Researcher: The target is Defective in cullin neddylation protein from Mytilinidiales, possibly just one domain: MECPTASPIPVGRSRSLSLLNGVPNRFYDFSRMDQITFVQLADWCMEHKTPVSAAEDISIEECLFIFLDIAGQGTSFREAAQSWGHPEDIIKKIFLGVVEWLRALKEDDEVPTSSWTQSSQSTTNKNKWRVLKTWRNSRRAEGFARVGEEGGDGIEVNKDEVIEALTALNNFIHDHKE

The starting antibody Fv, numbered sequentially along each chain, is: VH: EVQLQESGAELMKPGASVKISCKATGYLFNQNQMEWIKQRPGHSLEWIGEINLVNGNTYYNEKVKGKVTFTADASSNTAYMQLSSLTSEDSAVYYCARGSLFALYWGQGTTLTVSS VL: DIELTQSPATLSVTPGDSVSLSCRASQSVNPLRHWYQQKSHESPRLLIKYAMILQSGIPSRFSGSGSGTDFTLSINSVETEDFGVYFCQQLNVHNTTFGGGTKLDIK

The predicted pose of the binder on its target:
């Protein structure tokens, strides 16, 4: 049996530290924001409660990175589950929980959903948030989309809620841009 | 608000073992790790390691291998650190701390004195 | 195995002075660098996180800067409540280390 008694560092924790330890342009390419802005977002999330289960051993920073991997890069839930080292259903819960966190950002300032709708149609915003290109309209519910279907089952999301979350996130990034 | 309460001061003889506790109360989202930090008199802070309060997973500083053992009681949200084979070099204040990637909340410290 | 060297070891100042405390890493590090204050007979408290972000509730006279191997904690117009020991910290995937500390004494 192996000599060491220490537990190995979880894959998602190690990946989160590598991103935060990485060079600024690599961080920006992954997260769509600079490291300082990301830390400010994580600080805000730390102060606010969400329905995301507190039973998982997953930091706020990792939850945000998982969301950004899916929403920004267009990564499937199956692919994210493998690369972050968590079951797919945990990845799905994290995605939905971060959507709720980001929707709560809007509550501090009134930002109309209609202004994001105009902005979300631009090629720049769809390239920035690739989930807006890759999701498919739900056949089962009007106003809903399927997210993360590549290689596995996706989830049904309310399109207005995701757009509202990304609008709030874009506004946050703009307000903290240096 | 998160609070960390450590057990009381200990006066021990060389060669003995001691167990220090740290009870966490309050909510901090997905911050299940408890860090342990040593501070000898007149010295800096030294990170000892961490334990996850829910699943019991541990990670130790290589420099304390074999000296320190972490355990946790998930039902009471309490972490424990046991030090074995005490020497005068183990005399220090021992802090527990919580936070994401930095120590945001600190226990009050447990003073351990090892003397003959 | 990243080591942090803080200088000076002790700094004596008059209230109202502005000071800078240095933390030098043995290798280039990212912004996972934090600053703590420890007053006599107290636990440390977080002042600055990620090299330059002020923790909530910390007075604006404190600031952080730097990158790579060199990081600085600055206090603009030191107040009598600021004396104590200041520690820098780094964290990476392999280890967490603290600097040796800088003691700030008020003359």
């Amino acid at each position: 049996m192996e000599c060491p008694t220490a537990s190995p560092i979880p894959v998602g924790r190690s990946r989160s530290l590598s991103l935060l330890n990485g060079v600024p342009n690599r961080f920006y390419d992954f997260s769509r924001m600079d490291q300082i802005t990301f830390v400010q977002l994580a600080d805000w999330c730390m102060e606010h409660k969400t329905p995301v289960s507190a039973a998982e051993d997953i930091s706020i920073e990792e939850c945000l990175f998982i969301f950004l991997d899916i929403a920004g890069q267009g990564t499937s839930f199956r692919e994210a589950a493998q690369s972050w080292g968590h079951p797919e259903d945990i990845i799905k819960k994290i995605f939905l929980g971060v959507v709720e966190w980001l929707r709560a950002l809007k509550e501090d300032d009134e930002v109309p959903t209609s202004s994001w709708t105009q902005s979300s149609q631009s090629t720049t915003n769809k390239n920035k948030w690739r989930v807006l290109k890759t999701w498919r309209n739900s056949r089962r519910a009007e106003g809903f989309a399927r997210v993360g279907e590549e290689g596995g089952d996706g989830i049904e999301v309310n399109k207005d809620e995701v757009i509202e979350a990304l609008t709030a996130l874009n506004n946050f990034i703009h307000d903290h841009k240096e | 608000e998160v609070q960390l309460q450590e057990s009381g001061a200990e006066l021990m003889k060389p060669g003995a073992s001691v167990k220090i506790s740290c009870k966490a109360t309050g909510y901090l989202f997905n911050q299940n790790q408890m860090e342990w930090i040593k501070q000898r008199p007149g010295h800096s802070l030294e990170w000892i390691g961490e334990i996850n309060l829910v699943n019991g997973n541990t990670y130790y500083n290589e420099k304390v291998k074999g000296k320190v053992t972490f355990t946790a009681d998930a039902s009471s949200n309490t972490a424990y650190m046991q030090l074995s084979s005490l020497t005068s070099e183990d005399s220090a204040v021992y802090y527990c701390a919580r936070g994401s990637l930095f120590a945001l909340y600190w226990g009050q410290g447990t003073t351990l004195t090892v003397s003959s | 195995d990243i080591e942090l060297t803080q200088s000076p070891a002790t700094l004596s100042v008059t209230p109202g002075d502005s000071v800078s405390l240095s933390c030098r890493a043995s290798q280039s590090v990212n912004p996972l660098r934090h600053w703590y204050q420890q007053k006599s007979h107290e636990s440390p408290r977080l002042l600055i996180k990620y090299a330059m972000i002020l923790q909530s509730g910390i007075p604006s006279r404190f600031s952080g800067s730097g990158s790579g191997t060199d990081f600085t904690l600055s206090i603009n117009s030191v107040e009598t409540e600021d004396f104590g020991v200041y520690f820098c910290q780094q964290l990476n995937v392999h280890n967490t280390t603290f600097g040796g500390g800088t003691k700030l004494d008020i003359k």

Modeller: All structures and binding effects here are predictions from modelled interfaces, not measurements.

Researcher: In the first round, does VH S100D raise, lower or preserve binding?

Modeller: It is predicted to preserve it. In CDR-H3, Ser100 hydrogen-bonds to target Glu61. Aspartate forms a salt bridge with target Arg13 but sits near Glu61's negative charge, so attraction and repulsion may cancel. We keep the starting design.

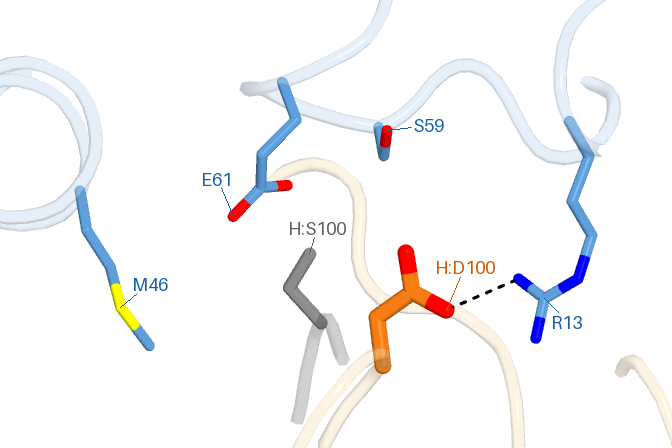
VH S100D near target Arg13 and Glu61, with the old side chain gray, the new one orange and target residues blue. Only one of the repeated predictions is pictured each time, with dashes for its possible hydrogen bonds; the description keeps to bonds found in a majority of the models.

Researcher: With VH L28I and N32D plus VL L32F and L91I, would you expect a stronger or weaker binder?

Modeller: Far weaker, by prediction. Originally, VH Leu28 rests on target Met46, VH Asn32 bonds to target Glu56's backbone, and VL Leu32 and Leu91 touch target Leu20 and Leu17. The variant has no reliable placement, so contacts cannot explain the drop.

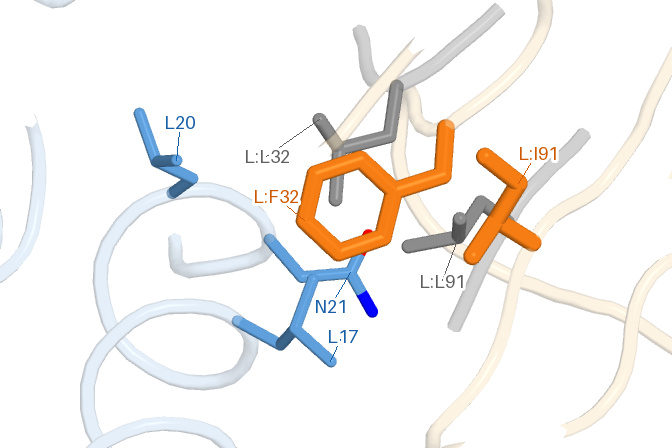
VL L32F and L91I beside target Leu17, Leu20 and Asn21.

Researcher: Assume VH N57R and F102Y with VL M52Q and H94F. Is binding predicted to drop?

Modeller: No, it's predicted to rise, and all four carry forward. VH 57 trades contact with target Ser7 for a salt bridge to target Asp57. VH 102, which only grazed target Met46, now hydrogen-bonds to target Asp43. VL 52 leaves target Ile36, while VL Phe94 brushes target Ile9. Pairing with the two acids may help, though no mutation is isolated.

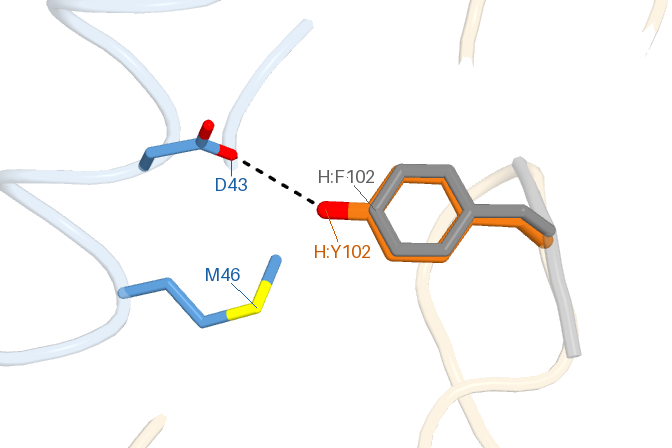
VH F102Y with target Asp43 and Met46.

Researcher: How would VH L101Q fare against the best design so far?

Modeller: Likely on par, so leucine stays. Glutamine keeps the contact with target Glu61, adds a hydrogen bond to it and reaches target Leu20. The cost of taking an amide out of water may offset those gains.

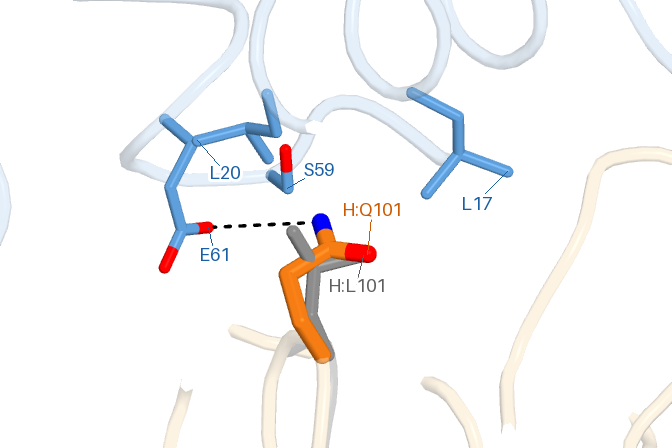
VH L101Q among target Leu17, Leu20 and Glu61.

Researcher: Do VH N55E, R57M and T58I with VL V29L weaken or strengthen the association?

Modeller: They are predicted to weaken it greatly. VH Asn55 and Arg57 both engage target Asp57, while the other two positions have no stable contact. Removing a positive charge and adding a negative one near that acid is a plausible cause, but the variant yields no dependable pose to confirm it.

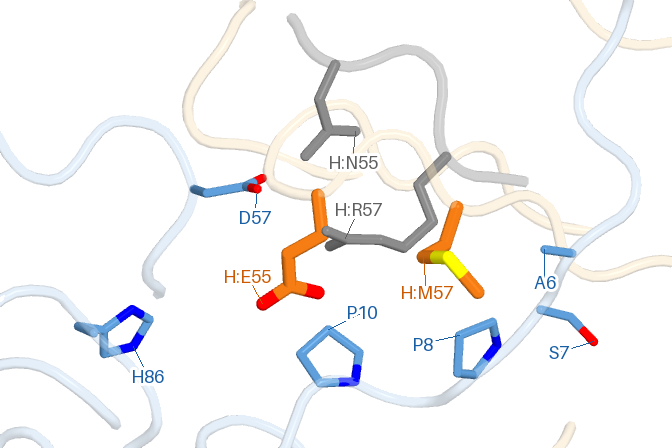
VH N55E and R57M, laid onto the earlier pose, near target Pro10 and Asp57.

Researcher: Is VH F29L a gain or a loss?

Modeller: A predicted wash, so it is not kept. This CDR-H1 side chain moves from target Ile60 to Pro51 as the pose shifts, and VL Tyr50 loses its bond to target Glu61. Leucine seems to find an adequate alternative hydrophobic contact.

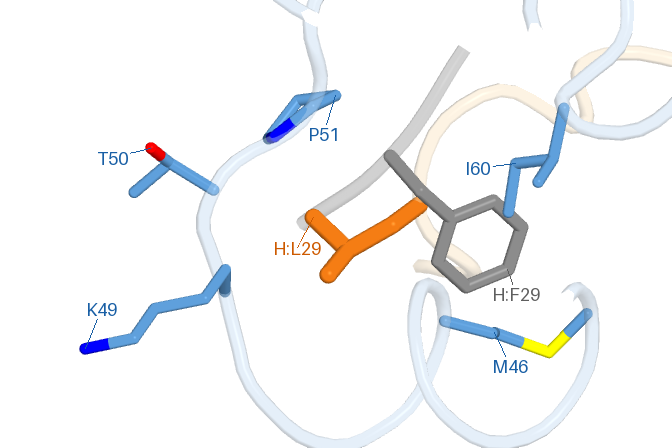
VH F29L near target Pro51 and Ile60.

Researcher: Do VH N32D and S100V with VL Y50F and F94Y raise, lower or preserve binding?

Modeller: They lower predicted binding sharply. VH 32 loses its bond to target Glu56's backbone, and both VH 100 and VL 50 lose hydroxyls that bonded to target Glu61. The VH Tyr102 bond to target Asp43 also goes. New packing on target Met46, Leu20 and Ile9 apparently cannot compensate.

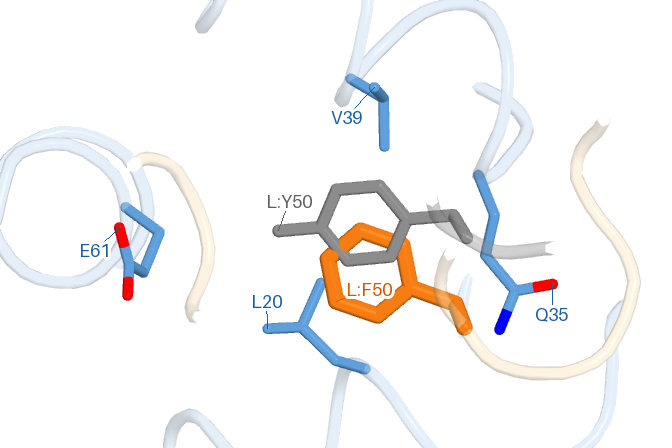
VL Y50F with target Leu20, Val39 and Glu61.

Researcher: Would VH N32H, R57K and S100N with VL F94N make a stronger or weaker binder?

Modeller: Weaker, in the model. VH His32 retains the backbone bond to target Glu56, but VH Lys57 misses arginine's salt bridge, so charge alone seems insufficient. VH 100 switches from target Glu61 to Ser59, and VL 94 loses its light touch on target Ile9. Their effects cannot be separated.

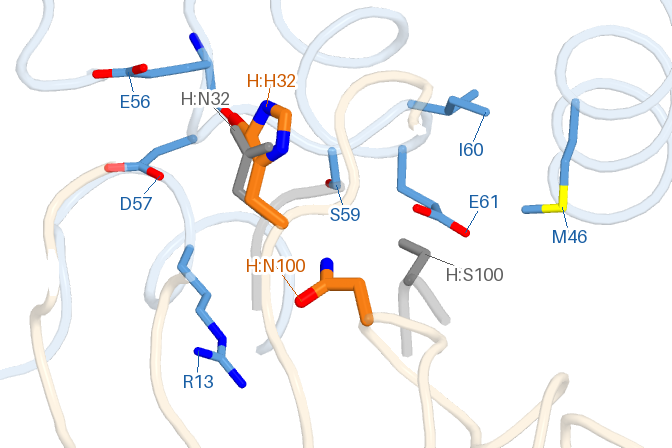
VH S100N and N32H near target Glu56, Ser59 and Glu61.

Researcher: Assume VL P31I. Is binding predicted to drop?

Modeller: No, it's predicted to rise, and we keep it. In CDR-L1, proline only skims target Asn21, whereas isoleucine nestles against target Leu20, Gln35, Ile36 and Val39. Covering this largely hydrophobic patch probably outweighs the packing that VL Ile53 and Val93 lose as the pose shifts.

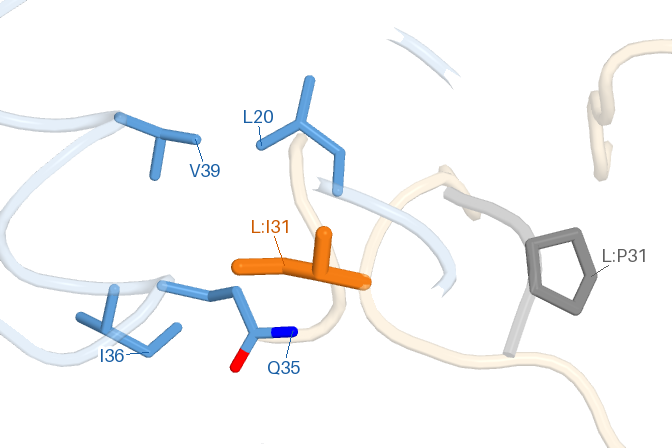
VL P31I with target Leu20, Gln35, Ile36 and Val39, the old binder laid onto the new pose.

Researcher: How would VH Y27V and S100T with VL N30D and L32Q fare against the best design so far?

Modeller: Likely far worse. VH Val27 gains only a faint touch on target Met46, and VH 100 loses its bond to target Glu61. VL 30 and 32 bond to target Asn21 but give up target Gly22 and Leu20, respectively. The pose shifts and VL Ile31 loses most of its patch, which may be the larger cost.

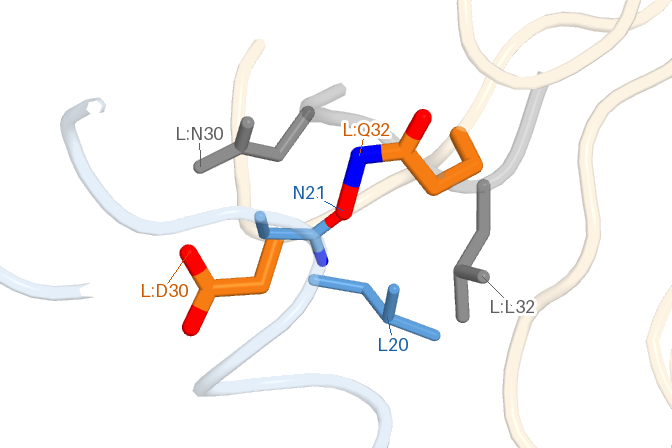
VL N30D and L32Q near target Leu20 and Asn21, the old binder laid onto the new pose.

Researcher: Does VH L101F weaken or strengthen the association?

Modeller: It is predicted to strengthen it and joins the best design so far. Leucine touches target Glu61, while the ring also covers target Arg13 and Leu17. Neighbouring VH Ser100 exchanges its Glu61 bond for a backbone bond to Arg13. The broad aromatic face probably fills this space better than leucine or glutamine.

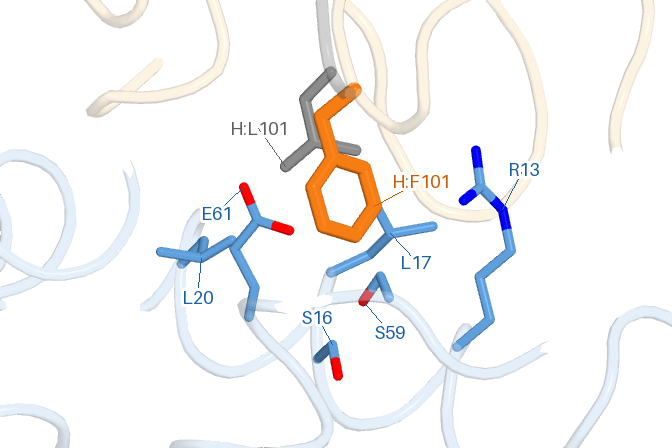
VH L101F among target Arg13, Leu17 and Glu61.

Researcher: Is VH Y59V a gain or a loss?

Modeller: Seemingly neither, by prediction, so tyrosine stays. Its ring lies on target Pro8 and Ile9, while the shorter valine holds no contact. That packing on the target's N-terminal loop may contribute little.

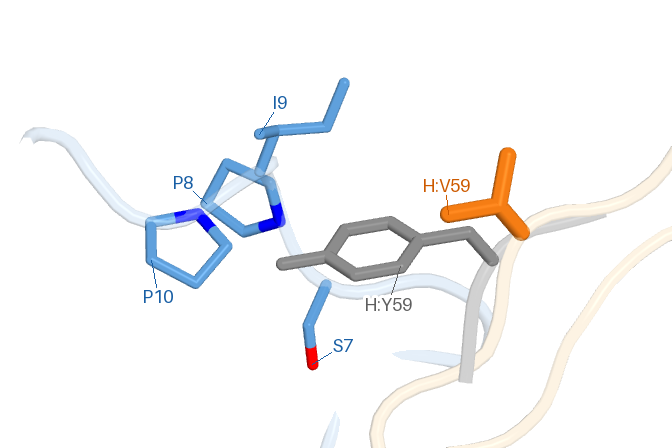
VH Y59V beside target Pro8 and Ile9.

Researcher: Do VH F29I and R57H with VL I31L and I53K raise, lower or preserve binding?

Modeller: Predicted binding falls steeply. VH 29 leaves target Thr50, Val52, Ile60 and Trp101 for Met46 and Pro51. VH 57 loses target Pro10, its partner by now. VL 31 lets go of target Ile36 and Val39, and VL 53 trades Val39 for a salt bridge with target Asp43. The combined packing losses probably outweigh that bridge.

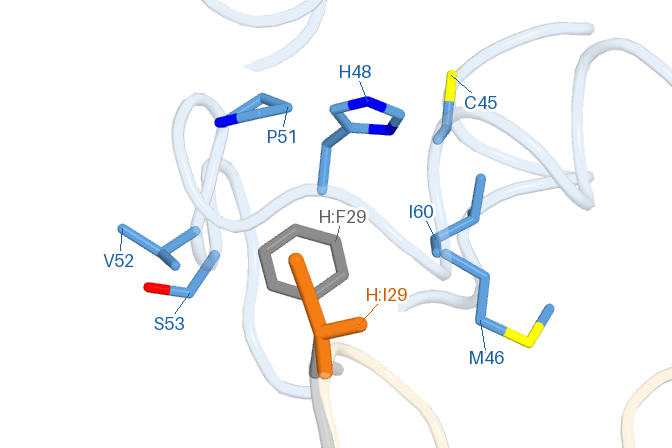
VH F29I near target Met46, Pro51, Val52 and Ile60.

Researcher: Would VH T58Q make a stronger or weaker binder?

Modeller: Neither; predicted binding is comparable, and threonine stays. It hydrogen-bonds to the backbone of target Thr5 and Ser7, while glutamine has no lasting contact. This loop again seems to matter little.

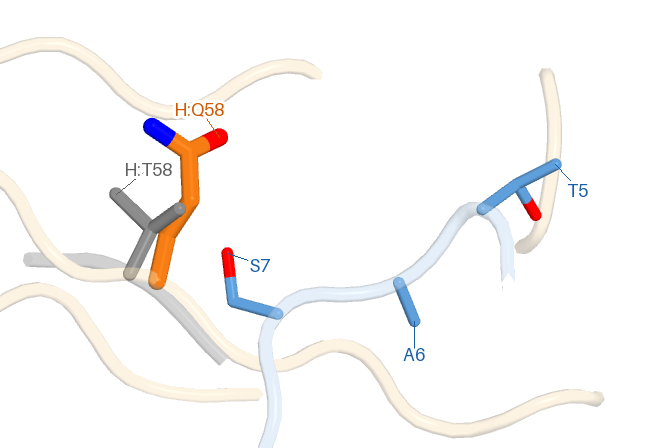
VH T58Q beside target Thr5, Ala6 and Ser7.

Researcher: Assume VL Y50D. Is binding predicted to drop?

Modeller: Yes, it's predicted to drop. In CDR-L2, tyrosine lies against target Val39 and bonds to target Glu61. Aspartate keeps the first contact but loses the bond, and its charge probably suits neither neighbour. VH Phe29 also loses some packing.

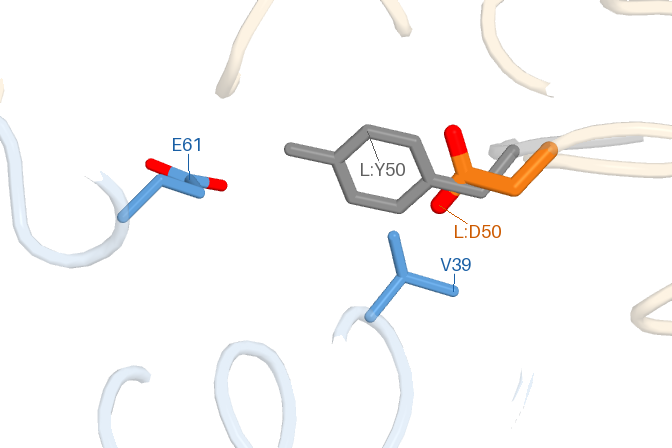
VL Y50D with target Val39 and Glu61.

Researcher: How would VL L91F fare against the best design so far?

Modeller: Likely worse. Both residues touch target Leu17, but this CDR-L3 position loses its backbone bond to target Asn21. The bonds from VH Ser100 to target Arg13 and from VL Tyr50 to target Glu61 also go, although Ser100 regains Glu61. The bulkier ring may disturb the surrounding fit.

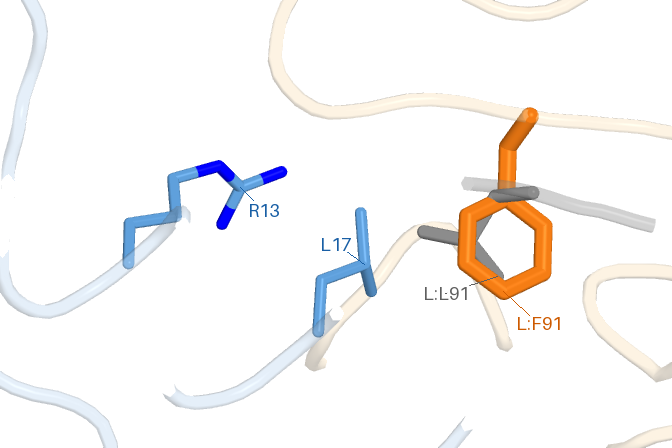
VL L91F near target Arg13 and Leu17.

Researcher: Which design is best overall?

Modeller: The one carrying VH N57R, L101F and F102Y with VL P31I, M52Q and H94F. It is predicted to bind far better than the start, with a confidently modelled interface: VH: EVQLQESGAELMKPGASVKISCKATGYLFNQNQMEWIKQRPGHSLEWIGEINLVNGRTYYNEKVKGKVTFTADASSNTAYMQLSSLTSEDSAVYYCARGSFYALYWGQGTTLTVSS VL: DIELTQSPATLSVTPGDSVSLSCRASQSVNILRHWYQQKSHESPRLLIKYAQILQSGIPSRFSGSGSGTDFTLSINSVETEDFGVYFCQQLNVFNTTFGGGTKLDIK

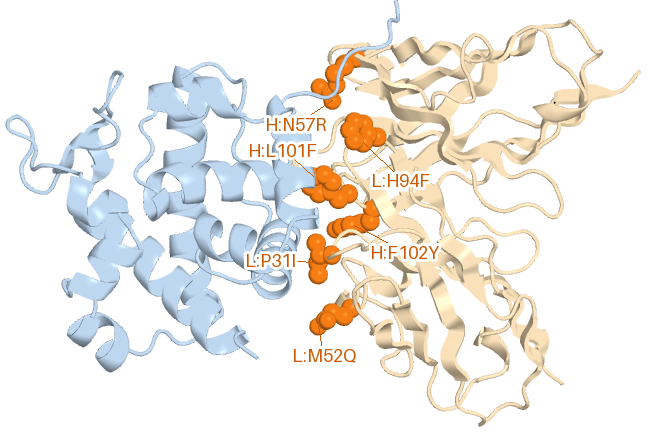
The final complex, with the target pale blue, the binder pale orange and side chains that differ from the start as orange spheres.

Researcher: What does this target want from a binder?

Modeller: The predictions favor well-fitted hydrophobic cover on its helices: isoleucine at VL 31 against target Leu20, Ile36 and Val39, and phenylalanine at VH 101 against target Arg13 and Leu17. VL Leu32 and Leu91 adjoin these contacts, while VH 29 packs separately and accepted leucine as well as phenylalanine at the stage tried.

Around those, the favored design pairs target acids with hydrogen-bond donors or positive charge: VL Tyr50 with Glu61, VL Lys49 with Asp43 and VH Asn52 with Asp57. VH Asn30 and Asn32 hold the target's backbone. VH 58 and 59 each tolerate losing their contacts.

The predictions argue against aspartate at VL 50 and phenylalanine at VL 91. Less certainly, since the evidence comes from combined mutations, they discourage acids at VH 32 or 55, replacing VH Arg57, and giving up hydrophobic packing for an extra polar bond.